Interviewer: The target is a hemerythrin family protein: MFGLSKLFAAPEPPAKASDDFMPWLDSYKLGIRAIDADHRTLFDLVNSFERSVRMKESTAQVAVTLDALESYVAEHFAREEKYLEVAKYPATEAHKVLHRDLEQDIKDYRQDYLDMPEDFDTDEFLRFLSDWLKDHIQSEDLAYVPFVKGAKES

The starting nanobody, numbered sequentially, is: QVQLVESGGGLVQAGGSLTLSCVASGRTDGIYFMGWFRQAPGKEREFVAAISLSRGRTNYADSVKGRFTISRDDAKNTVYLQMNSLKPEETAVYYCAADKRTYFRSGYYEWEYWGQGTQVTVSS

Designer: No experiment stands behind these structures or binding outcomes; all are predictions.

Interviewer: Could K100E in the binder weaken the interaction?

Designer: Unlikely; it is predicted to strengthen it. Neither lysine nor glutamate at this CDR3 position makes a lasting contact with the target, so the contacts don't explain the gain. This variant becomes the parent, the design on which further swaps are made.

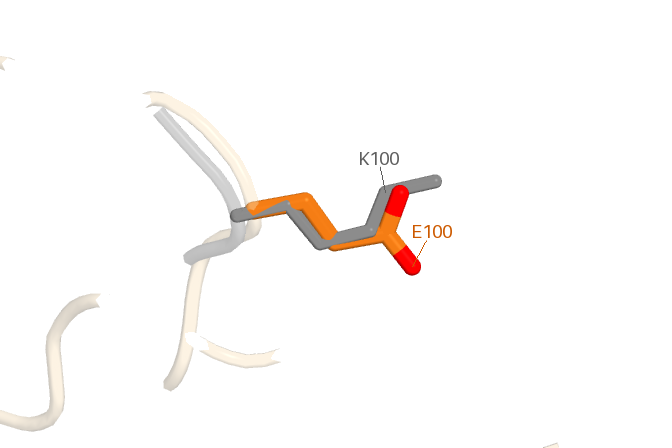
K100E, with no target residue near enough to draw; close-ups show old side chains in gray, new ones in orange and target residues in blue. Only one of the repeated predictions is pictured each time, with dashes for its possible hydrogen bonds; the text counts only contacts that most of the models share.

Interviewer: After I31T+G107A, does the binder attach better than before?

Designer: Yes, it is expected to attach better, and both swaps carry forward. Position 31 in CDR1 stays out of steady contact, while the new methyl group at 107 in CDR3 grazes target D101. Alanine may also steady the loop relative to glycine, but neither swap can take the credit alone.

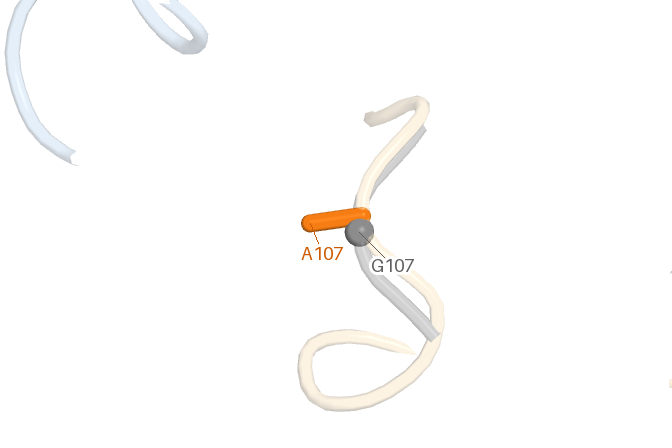
G107A, with no target residue near enough to draw.

Interviewer: Is binding worse or better with F104P+Y109G?

Designer: Far worse, by prediction, so the parent stays. In its CDR3, F104 rests against target D101 and binder Y109 brushes target A94. The variant has no reliable placement on the target. Proline restricts the backbone and glycine loosens it, so either might distort the loop.

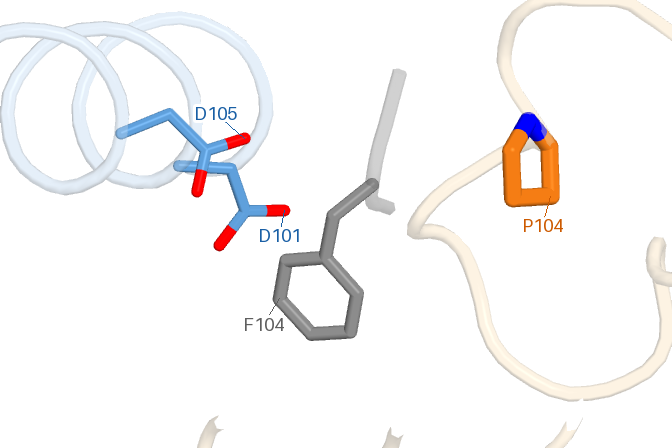
F104P overlaid on the parent's pose, with target D101 and D105.

Interviewer: Is R105K+Y109W neutral for binding?

Designer: No, it is predicted to be strongly detrimental. Binder R105 in CDR3 lies against target L98 and forms a salt bridge with target E140. Lysine keeps the packing but loses the bridge, perhaps because it is shorter. Tryptophan only skims target A94, as tyrosine does. The missing bridge is a plausible cause, though the swaps aren't separated.

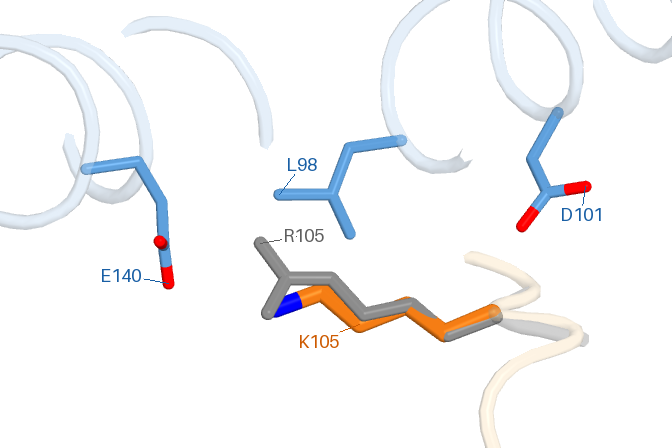
R105K with target L98, D101 and E140.

Interviewer: Is binding lost with R57G+R105K?

Designer: Yes, predicted binding declines sharply. The parent's R57, in CDR2, leans on target Y109 and pairs with the negative charge of target D112. Glycine has no side chain for either job, and R105K may again cost the bridge to target E140. The variant's pose is too uncertain to tell.

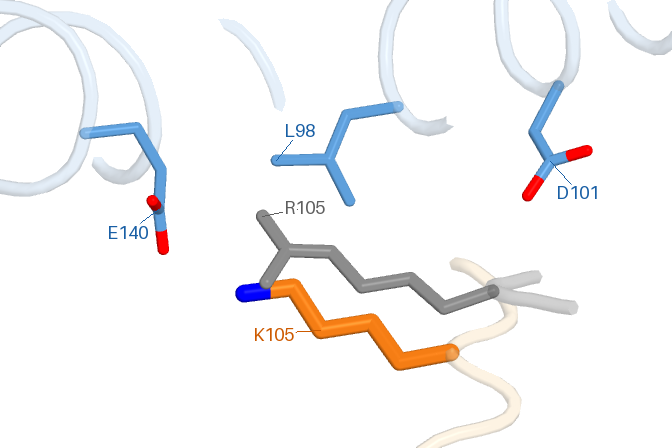
R105K beside target L98, D101 and E140.

Interviewer: Which binds more tightly, the F104L variant or the parent?

Designer: The parent, by a wide predicted margin. Phenylalanine sits against target D101, whereas the smaller leucine only grazes target D101 and D105. Binder N59 also loses its hydrogen bond to D105. Binder R55 gains a salt bridge to target E124, and binder R57 meets target D108, but these apparently don't compensate in this parent.

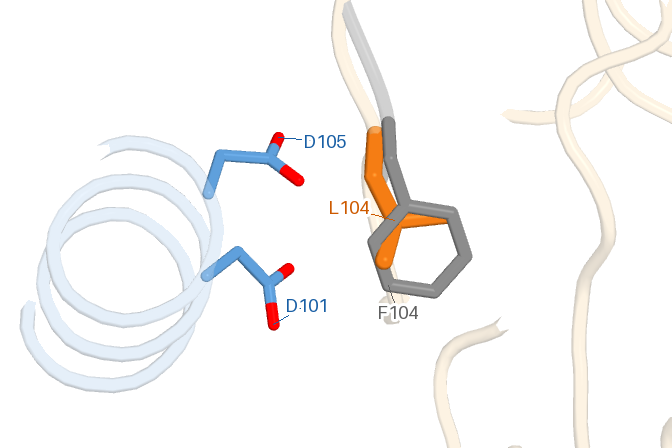
F104L with target D101 and D105.

Interviewer: Could R55K+R105F weaken the interaction?

Designer: Yes, it is expected to weaken it greatly, and no dependable pose emerges. The parent's R55, in CDR2, lies against target D121 and E124 and forms a salt bridge with D121. Lysine shortens that reach, while phenylalanine at 105 has no charge to offer target E140. Both loops may suffer at once.

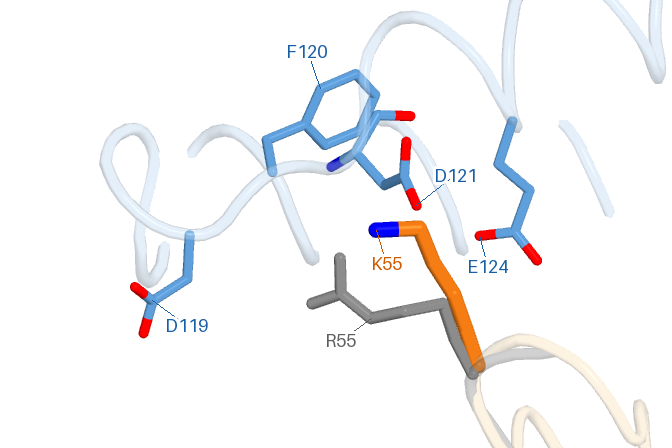
R55K overlaid on the parent's pose, with target D119, F120, D121 and E124.

Interviewer: Does the binder attach better after Y103A?

Designer: No, it is predicted to attach far less well. Binder Y103, in CDR3, nestles among target F128, D131, W132 and D135, and hydrogen-bonds to D135. Tyrosine suits this mixed patch, offering a ring to the aromatics and a hydroxyl to the acid. Alanine offers neither, and the binder can't be placed with confidence, which suggests Y103 is an anchor.

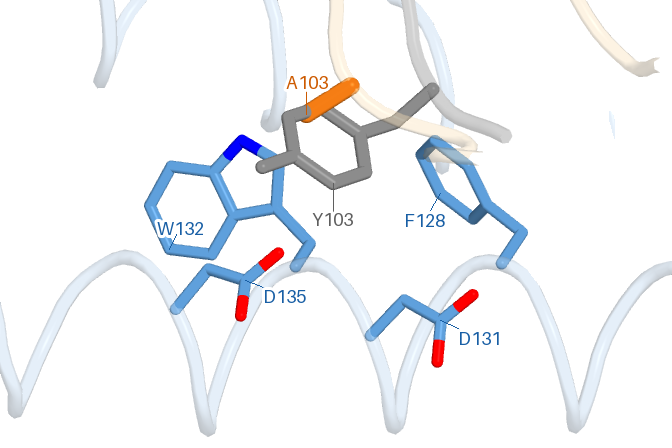
Y103A with target F128, D131, W132 and D135.

Interviewer: Is binding worse or better with A107S+Y109G?

Designer: Worse, as modelled. Binder A107 loses its light touch on target D101, and binder position 109 loses its own on target A94. Those contacts are marginal, so added CDR3 flexibility from glycine may also contribute.

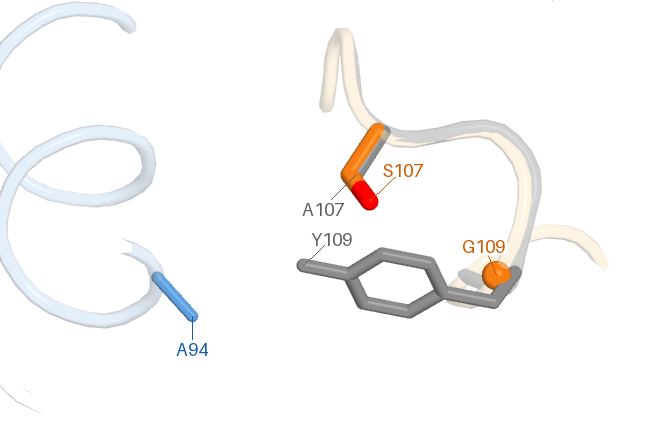
A107S+Y109G with target A94.

Interviewer: Is R57F+Y103S a neutral change?

Designer: No, it is predicted to be very harmful, with no trustworthy pose. Phenylalanine cannot replace the salt bridge from binder R57 to target D112, and serine lacks the ring that binder Y103 sets against target F128 and W132. The Y103A round suggests that losing this ring could be enough.

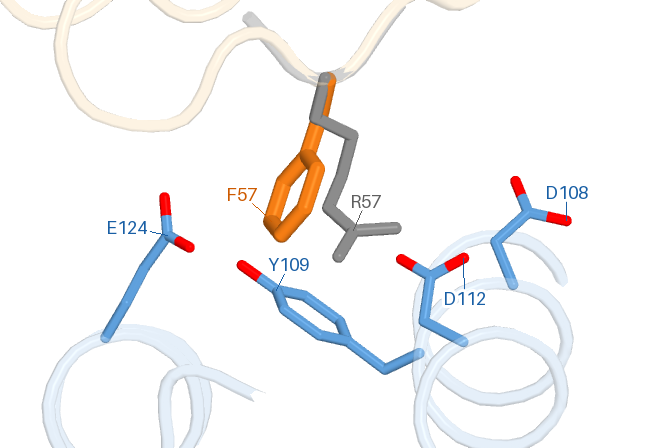
R57F overlaid on the parent's pose, with target D108, Y109, D112 and E124.

Interviewer: Is binding lost with F104L+Y109P?

Designer: No, predicted binding improves, and this becomes the parent. Binder L104 keeps the packing against target D101 and adds a backbone hydrogen bond to target D105. Binder P109 gives up tyrosine's faint contact with target A94, but binder A107 settles there. In CDR2, R55 leaves target D121 for target Y109, and R57 shifts from that tyrosine to target D108.

F104L alone fares far worse on the same parent, so proline makes the difference in this pairing, perhaps by shaping CDR3 so that leucine fits. Its effect without leucine is unknown.

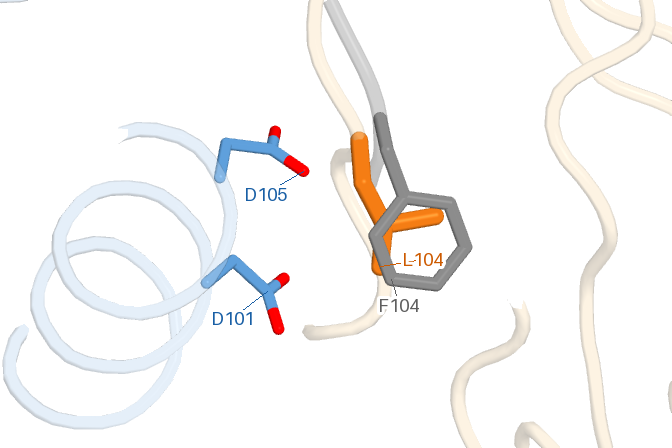
F104L beside target D101 and D105.

Interviewer: Which binds more tightly, the R55F variant or this new parent?

Designer: The parent is predicted to bind much more tightly. Its R55 lies against target Y109 and E124, hydrogen-bonds to the backbone of target D108 and forms a salt bridge with target D112. Phenylalanine keeps the packing but loses both polar links, suggesting that bulk alone is insufficient on this acidic patch.

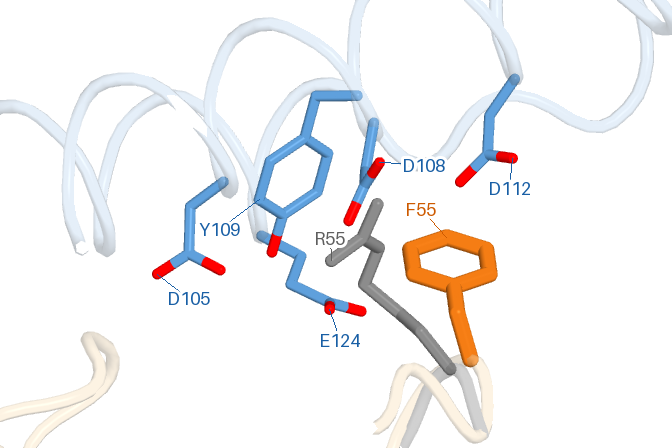
R55F with target D105, D108, Y109, D112 and E124.

Interviewer: Could R55K alone weaken the interaction?

Designer: Yes, it is expected to weaken it. Lysine stays positive but only brushes target D112 and E124, without arginine's salt bridge or hydrogen bond. Binder R57 regains contact with target Y109, yet that doesn't make up the loss. Position 55 seems to need arginine's reach and its broad hydrogen-bonding tip.

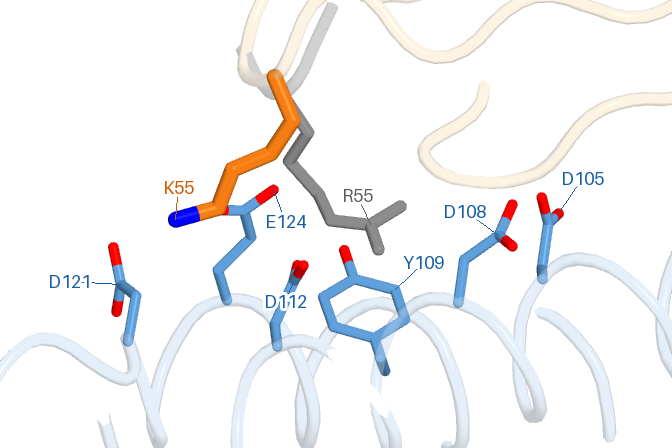
R55K with target D105, D108, Y109, D112, D121 and E124.

Interviewer: After L53W+L104P, does the binder attach better?

Designer: No, modelled attachment is far poorer, and the pose is unresolved. Binder L53, in CDR2, has no stable target contact, though tryptophan could crowd its neighbours. Proline at 104 lacks the backbone NH needed to donate a hydrogen bond to target D105. Both rounds with P104 fare badly, but each includes another swap.

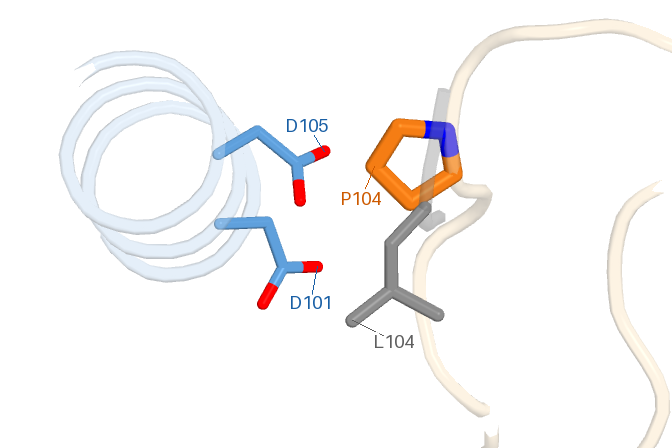
L104P overlaid on the parent's pose, with target D101 and D105.

Interviewer: Is binding worse or better with S54Q+R57K?

Designer: Neither; predicted binding is about the same, so the parent stays. In CDR2, glutamine trades serine's hydrogen bond to target E124 for a glancing contact. Lysine at 57 preserves both the packing against target D108 and the salt bridge to target D112, so here it seems an adequate substitute.

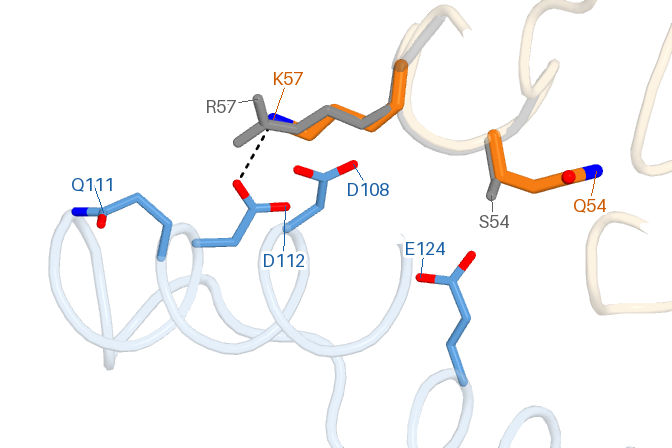
S54Q+R57K with target D108, Q111, D112 and E124.

Interviewer: Which design is best overall?

Designer: The one carrying I31T+K100E+F104L+G107A+Y109P. It is predicted to bind far better than the start, with a confidently modelled interface. Its sequence is: QVQLVESGGGLVQAGGSLTLSCVASGRTDGTYFMGWFRQAPGKEREFVAAISLSRGRTNYADSVKGRFTISRDDAKNTVYLQMNSLKPEETAVYYCAADERTYLRSAYPEWEYWGQGTQVTVSS

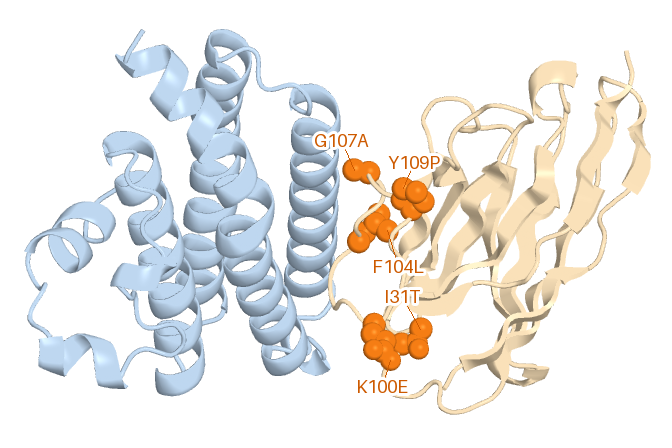
The final complex, with the target pale blue, the binder pale orange and side chains that differ from the start as orange spheres.

Interviewer: What does this target want from a binder?

Designer: The predictions favor positive charges and hydrogen-bond donors along its acidic helices, with packing at the hydrophobic spots. In CDR2, that means arginine at 55 and arginine or lysine at 57, both reaching target D112. Position 54 appears more forgiving.

In CDR3, they favor tyrosine at 103 against target F128, W132 and D135, and probably arginine at 105 for target L98 and E140, although that position never changes alone. Binder T102 and S106 hydrogen-bond to target D131 and D101 respectively, but are never varied. Leucine at 104 is favored together with proline at 109, while binder A107 and Y108 cover target A94 and L98.

They argue against shrinking binder Y103, replacing binder R55, or introducing leucine at 104 on its own. Less certainly, since the evidence comes from paired swaps, they also disfavor proline at 104, glycine at 109 and losing the positive charge at 57 or 105.